# Interface substitutions in a minibinder against acyl-protein thioesterase 1

The target is acyl-protein thioesterase 1 from Racocetra fulgida.

Target sequence: MNGSTLQNILSPISLEEIDRIVKINQEDLLKSYQTIHQIIQEEIEIGISPWNIFLVGYSQGGSIALAAELTFPHALCGVICLSGILPLYQSACQLAENKKHKTSVLICHGEKDKLVPLWVSQASVEILMNNDYLVEFKIYPRTGHWLGKQRIHDLRKYLREKLYQSDSIKNEVALQDKFKS

Starting binder sequence: MEEERRRVRVRVAPPGRLFEGAEVTEEEEEEEEEIVEEAEAQEDNGPEEDDDNEVVILVIFVDPVPVFLPR

Computed backbone of the complex, before any changes:
Amino acid sequence: MNGSTLQNILSPISLEEIDRIVKINQEDLLKSYQTIHQIIQEEIEIGISPWNIFLVGYSQGGSIALAAELTFPHALCGVICLSGILPLYQSACQLAENKKHKTSVLICHGEKDKLVPLWVSQASVEILMNNDYLVEFKIYPRTGHWLGKQRIHDLRKYLREKLYQSDSIKNEVALQDKFKS
Amino acid sequence: MEEERRRVRVRVAPPGRLFEGAEVTEEEEEEEEEIVEEAEAQEDNGPEEDDDNEVVILVIFVDPVPVFLPR
Repeated sequence: MNGSTLQNILSPISLEEIDRIVKINQEDLLKSYQTIHQIIQEEIEIGISPWNIFLVGYSQGGSIALAAELTFPHALCGVICLSGILPLYQSACQLAENKKHKTSVLICHGEKDKLVPLWVSQASVEILMNNDYLVEFKIYPRTGHWLGKQRIHDLRKYLREKLYQSDSIKNEVALQDKFKS
Repeated sequence: MEEERRRVRVRVAPPGRLFEGAEVTEEEEEEEEEIVEEAEAQEDNGPEEDDDNEVVILVIFVDPVPVFLPR
């Protein structure tokens, strides 16, 4: 079963299998990412560019972070999903088409994760990459669902690389801020 | 120079929920705290005059489930 699912991650059959495994509550998901959108808007209203906002979450929080980015109209500085999944996988293509610029994404997942099987994380990555997201995917062969030092190290590295942006990156972010539509 | 770091602030979102019947364990709560600690390690009071380059790290939590019931 699991091997055949990896070959057809984007098929309707594979997507239904993800539904059986993760059992996402769509109403709770909606409420959760709408709260994140409200917080992002509060930051924008006080002068923070969307390009200067990171979303970071672990497990369910990481999944909410991905959903919040996918449903938000502007690209962010980065989205980090640690041991989670993309919860809007069936509508991701339609949602991504509404976004002119895609956020950089870091996804970290343990190969021995018994709560969220690796192939589900791989499906999340493939869906995002097929929709023009730049995804950095880190797989840890010896770890499961819990973080551990390597995952924290990779989070730190990702954050620091983004915080030391070049002038060309800053210019691109400023151009994106000029116009919403 | 080493002062290329931007002003960085951490914000923690109110707890959310995602999965039906999912529970947050004591270990998962400890992991969320570790993420906040790492994000807070990035906080910096960089040059005040450069506030339009301030970065916000928004950490997204999920509601914990109580481990004990009181007597």

All structures and outcomes described here come from computation, not from experiment.

## The second strand and the helix

The first variant changes binder asparagine 53 to tyrosine and valine 62 to methionine. Asn53, in a loop, grazes target Asn52, while Val62, on the second strand, meets target Gln60. Predicted binding is essentially unchanged, so the starting sequence remains the working design. Met62 keeps the same partner. Tyr53 reaches target Ile48 and hydrogen-bonds to target Glu43, but Glu43 loses its salt bridge with binder Arg9, perhaps cancelling the gain.

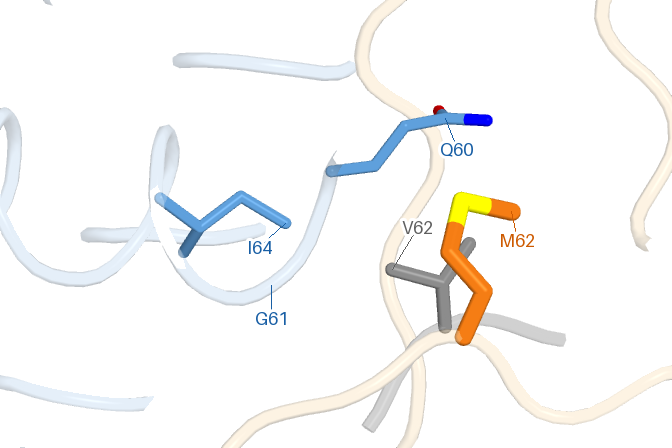
Valine 62 to methionine, with the old side chain gray, the new one orange, and target Gln60, Gly61 and Ile64 blue. Each close-up shows one of several predicted models, with close polar atoms joined by dashes; only those that persist from model to model count as bonds in the text.

In the binder's helix, isoleucine 35 to leucine alters a residue lying against target Tyr58, Leu82 and Leu147. The variant is predicted to bind more tightly and becomes the working design. Leu35 keeps target Tyr58 and Leu82 and trades Leu147 for Val56 and Gly57. The two side chains are equal in size, so leucine's more distant branch point probably fits these target strands better.

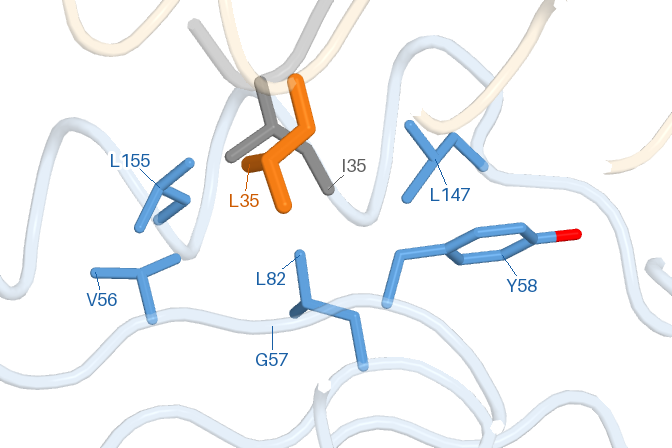
Isoleucine 35 to leucine, with target Val56, Gly57, Tyr58, Leu82 and Leu147.

## Both strands and the amino-terminal loop

Proline 14 to alanine replaces a first-strand residue that touches target Thr35. The variant ranks about the same and is not kept. Ala14 has no consistent partner, but binder Pro15 now meets target Thr35, which may compensate.

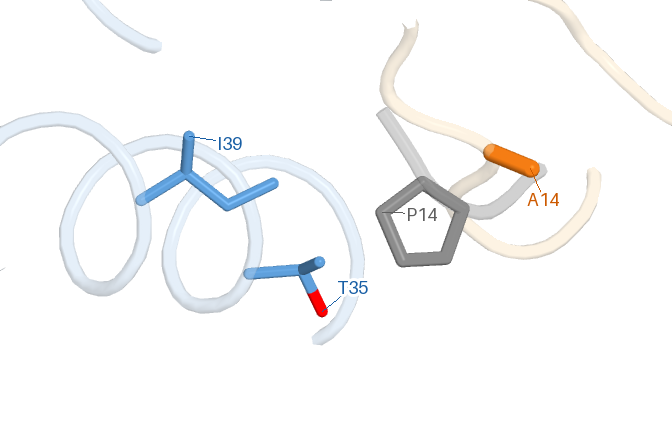
Proline 14 to alanine, beside target Thr35 and Ile39.

Glutamate 54 to leucine is paired with isoleucine 57 to tryptophan. Loop residue Glu54 contacts target Ile48, and Ile57, on the second strand, rests against target Phe54 and Leu159. Predicted binding is much weaker, and both are discarded. Leu54 still meets Ile48, while Trp57 adds target Val56 and Leu155. The large ring may crowd the region where binder and target strands pair, although its effect is not isolated.

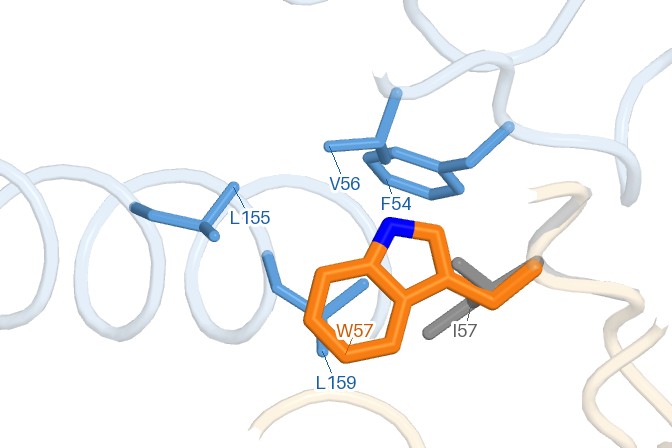
Isoleucine 57 to tryptophan, among target Phe54, Val56, Leu155 and Leu159.

The next variant combines isoleucine 57 to proline with glutamate 31 to serine, at a helix position touching target Tyr58, Trp146 and Leu147. It comes out far behind in the prediction and is dropped. Ser31 retains those neighbours and adds hydrogen bonds, but the binder shifts, and Pro57 leaves target Phe54 and Leu159 for Asn52 and Leu163. Proline has a constrained backbone and no amide hydrogen, so it plausibly distorts the strand.

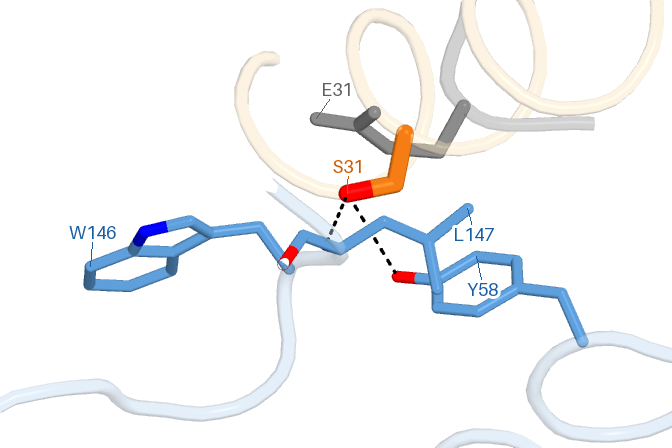
Glutamate 31 to serine, with target Tyr58, Trp146 and Leu147.

Near the binder's amino terminus, glutamate 3 to serine shortens a side chain that leans on target Tyr164. The ranking hardly moves, and Glu3 stays. Ser3 only brushes the tyrosine, suggesting that this peripheral contact contributes little.

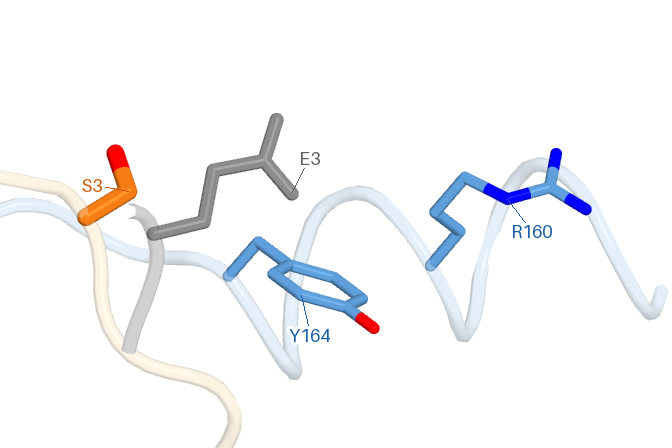
Glutamate 3 to serine, near target Arg160 and Tyr164.

## The helix face and the loop before the second strand

Leucine 35 to methionine is made together with glutamate 38 to glutamine. Leu35 sits against target Val56, Gly57, Tyr58 and Leu82, while Glu38 touches target Ile152 and forms a salt bridge with Arg156. The variant ranks worse and is set aside. Met35 keeps the same neighbours, and Gln38 replaces the salt bridge with a hydrogen bond. Methionine's flexibility could be costly, as could losing the charge pair without adding nonpolar surface.

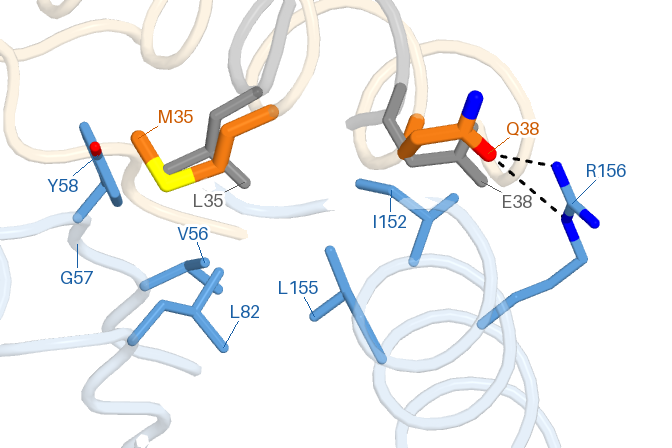
Leucine 35 to methionine and glutamate 38 to glutamine, with target Val56, Tyr58, Leu82, Ile152 and Arg156.

Glutamate 54 to leucine, beside target Ile48, now accompanies valine 59 to isoleucine, at a second-strand position in marginal contact with target Val56. This variant is predicted to bind more weakly and is not retained. Leu54 stays on Ile48, and Ile59 meets Val56 more fully, so the local contacts do not explain the decline.

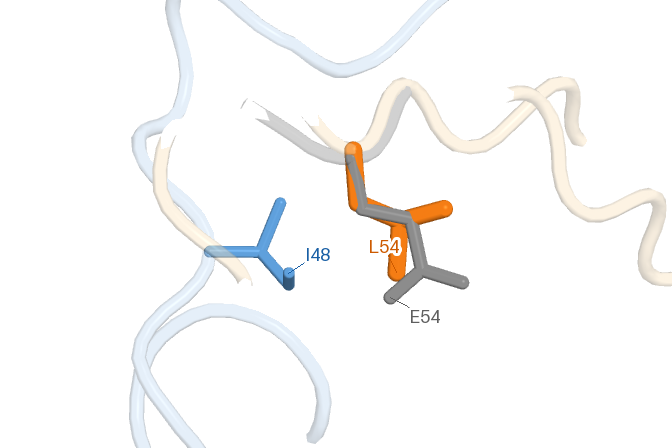
Glutamate 54 to leucine, next to target Ile48.

Glutamate 38 to tyrosine, made alone, replaces the partner of target Ile152 and Arg156. It comes out level with the working design, which keeps Glu38. Tyr38 gives up the salt bridge but lies along target Ile152, Leu155 and Arg156, so nonpolar contact can apparently stand in for the charge pair.

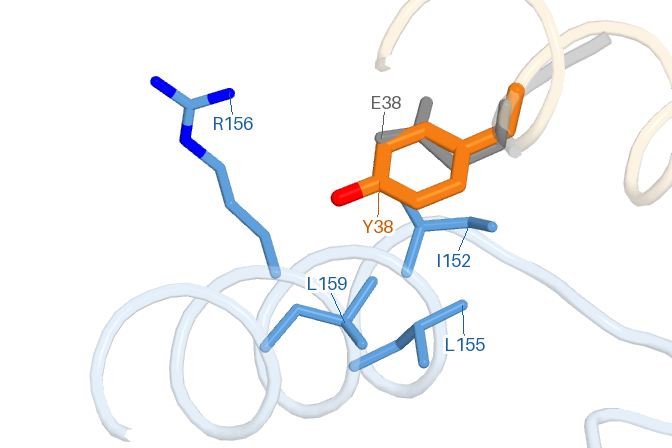
Glutamate 38 to tyrosine, with target Ile152, Leu155, Arg156 and Leu159.

Two loop substitutions follow: glutamate 4 to phenylalanine and glutamate 54 to phenylalanine. Glu4 makes a backbone hydrogen bond with target Gln165 and a salt bridge with target Lys170, and Glu54 touches target Ile48. Predicted binding is weaker, and neither is kept. The binder changes position, Phe4 finds no lasting contact, and its Phe54 moves to target Asn52, Phe54 and Leu163. Either the lost polar contacts or the repositioning could be responsible.

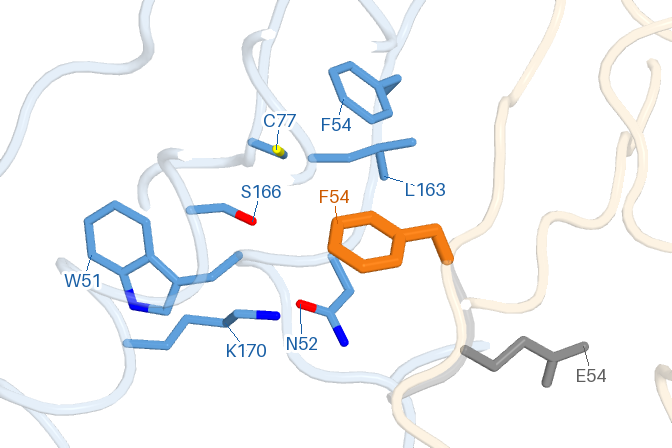
Glutamate 54 to phenylalanine, with target Trp51, Asn52, Phe54 and Leu163.

Leucine 35 to tyrosine puts an aromatic ring at the position facing target Val56, Gly57, Tyr58 and Leu82. The variant ranks far worse, and Leu35 stays. The binder can no longer be placed reliably on the target, so new contacts cannot be assigned. The site is probably too confined for a rigid ring with a polar tip.

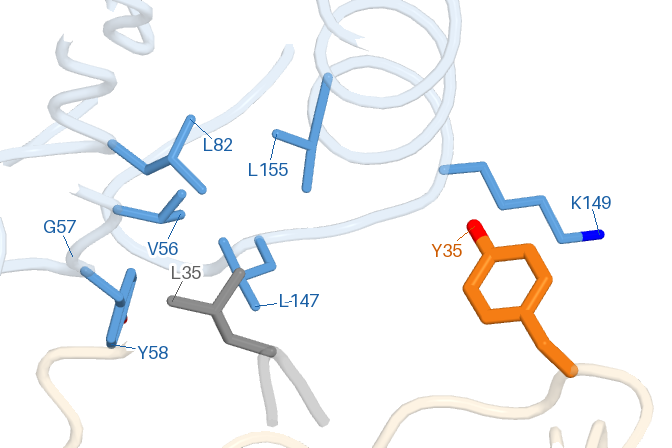
Leucine 35 to tyrosine, overlaid on the working design's pose, with target Val56, Gly57, Tyr58 and Leu82.

## The helix flank and the first strand

Glutamate 34 to valine changes a helix residue adjoining target Leu147. Predicted binding is similar, and the substitution is not adopted. Val34 touches the same leucine, suggesting that glutamate's aliphatic stem already serves this contact adequately.

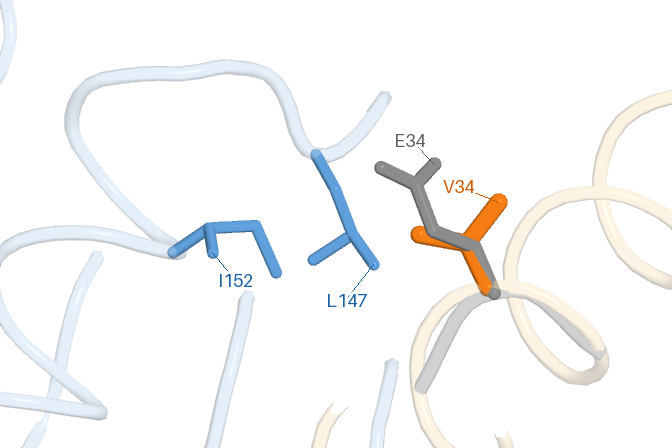
Glutamate 34 to valine, beside target Leu147 and Ile152.

Proline 15 to valine is combined with glutamate 38 to valine. Pro15, on the first strand, has no persistent target contact, whereas Glu38 engages target Ile152 and Arg156. The variant comes out ahead in the prediction, and both substitutions enter the working design. Val15 settles against Ser32, Thr35 and Ile36 on a target helix, and Val38 keeps target Ile152 without the salt bridge. The new contacts and valine's preference for strands could explain the gain, but neither substitution is tested alone.

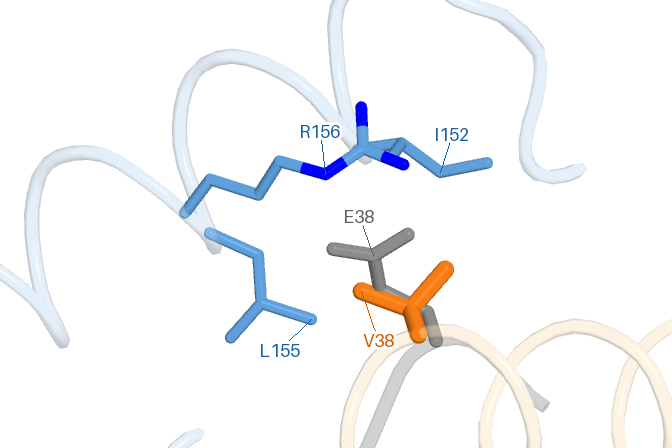
Glutamate 38 to valine, with target Ile152, Leu155 and Arg156.

Arginine 11 to serine comes with glutamate 31 to glutamine. First-strand Arg11 touches target Ile39 and forms salt bridges with Glu42 and Glu43, while Glu31 lies against target Tyr58, Trp146 and Leu147. The variant ranks about equally and is not carried forward. Ser11 disengages, whereas Gln31 keeps its neighbours and hydrogen-bonds to the backbone of target Leu147. The effects may offset each other, or both may be small.

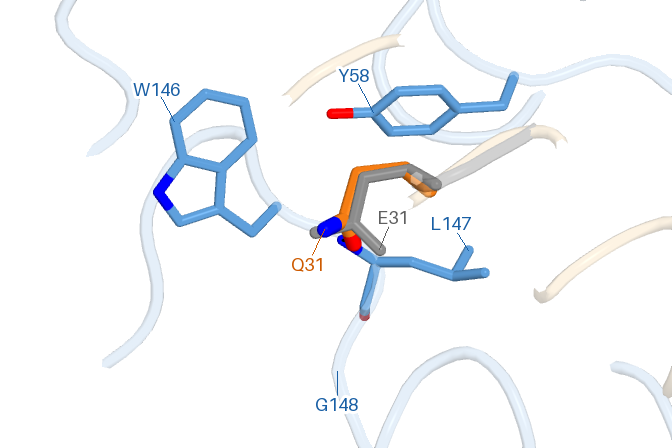
Glutamate 31 to glutamine, with target Tyr58, Trp146, Leu147 and Gly148.

## The loop after the first strand and the helix

Leucine 18 to valine is paired with glutamine 42 to leucine. Loop residue Leu18 contacts target Ile24, Leu29, Gln60 and Ile64, while helix residue Gln42 only skims target Arg156, Leu159 and Leu163. Predicted binding is stronger, and this becomes the working design. Val18 meets target Asp28, Leu29 and Ile64 and gains a backbone hydrogen bond with Asn25, and binder Glu20 forms another with target Lys23. Leu42 rests on target Leu159. A better-seated loop, the firmer hydrophobic contact, or both may account for the result.

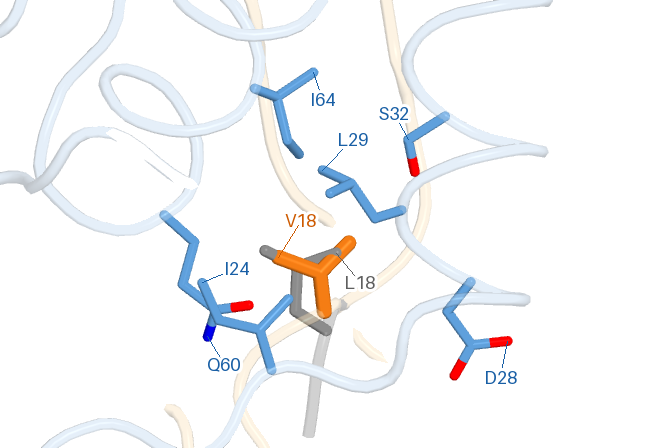
Leucine 18 to valine, among target Ile24, Asp28, Leu29, Gln60 and Ile64.

Glutamate 31 to serine is now made alone, at the position facing target Tyr58, Trp146 and Leu147. The prediction shows little difference, and Glu31 remains. Ser31 loses target Trp146 but hydrogen-bonds to the Leu147 backbone, apparently an even exchange. This points to binder Pro57 as the cause of the earlier large loss, although the surrounding sequence has since changed.

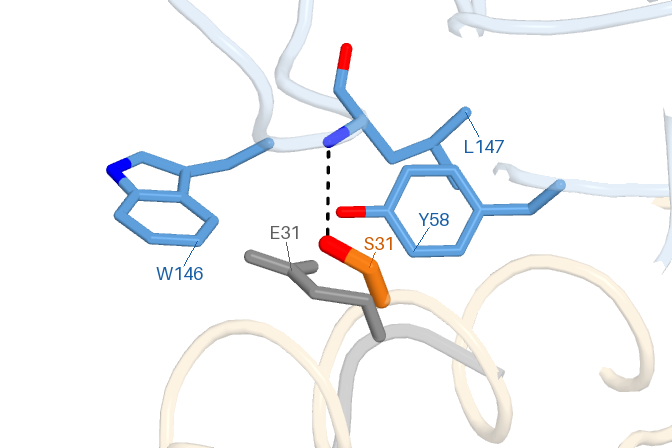
Glutamate 31 to serine, beside target Tyr58, Trp146 and Leu147.

Phenylalanine 19 to aspartate replaces a loop residue touching target Val22, Ile24, Gln60 and Ser63. The variant ranks about the same, and Phe19 is retained. Asp19 holds only target Gln60, to which its backbone still hydrogen-bonds. The backbone may therefore matter more here than the ring.

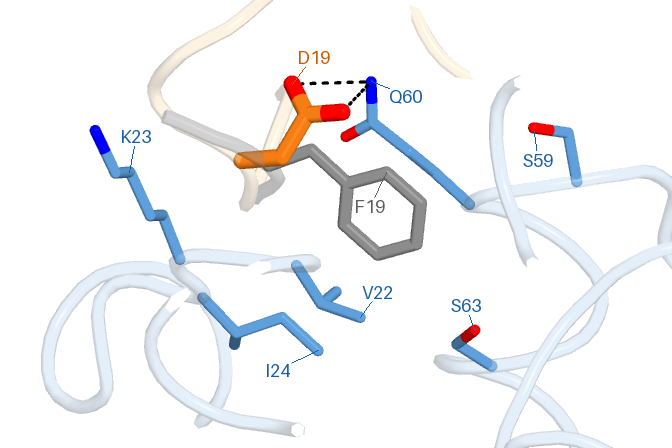
Phenylalanine 19 to aspartate, with target Val22, Ile24, Gln60 and Ser63.

## The interface as a whole

The best design carries proline 15 to valine, leucine 18 to valine, isoleucine 35 to leucine, glutamate 38 to valine and glutamine 42 to leucine. It ranks far better than the starting design, and its interface is modelled with confidence.

Final binder sequence: MEEERRRVRVRVAPVGRVFEGAEVTEEEEEEEEELVEVAEALEDNGPEEDDDNEVVILVIFVDPVPVFLPR

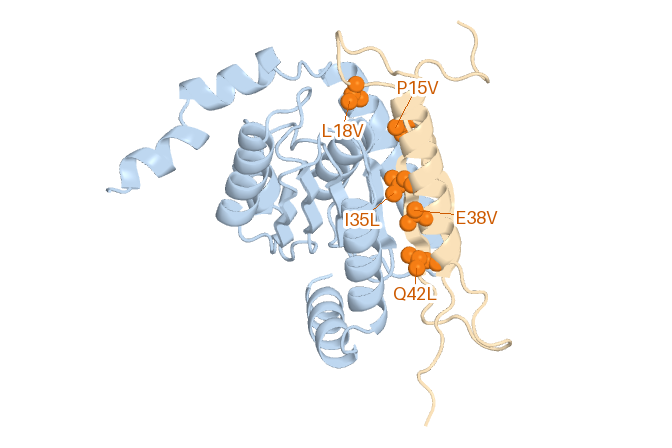
The final complex, with the target pale blue, the binder pale orange and side chains that differ from the start as orange spheres.

The predictions favor a binder whose second strand pairs with the backbone of target Asn52, Phe54 and Val56, using the hydrophobic binder residues Val56, Leu58 and Ile60, none of which is varied here. On the binder's helix, the clearest preference is leucine at 35. Aliphatic residues are also favored at 15 and 18, facing the target helix around Leu29 to Ile36, and at 38 and 42, facing target Ile152 to Leu159. That evidence comes in pairs: Val15 with Val38, and Val18 with Leu42.

Binder positions 3, 14, 19, 31 and 34 tolerate the substitutions tried without predicted benefit. The predictions argue most strongly against tyrosine at 35 and the variants carrying tryptophan or proline at 57. They also disfavor Met35 with Gln38, and every variant with a hydrophobic replacement for Glu54, although that position is never changed alone.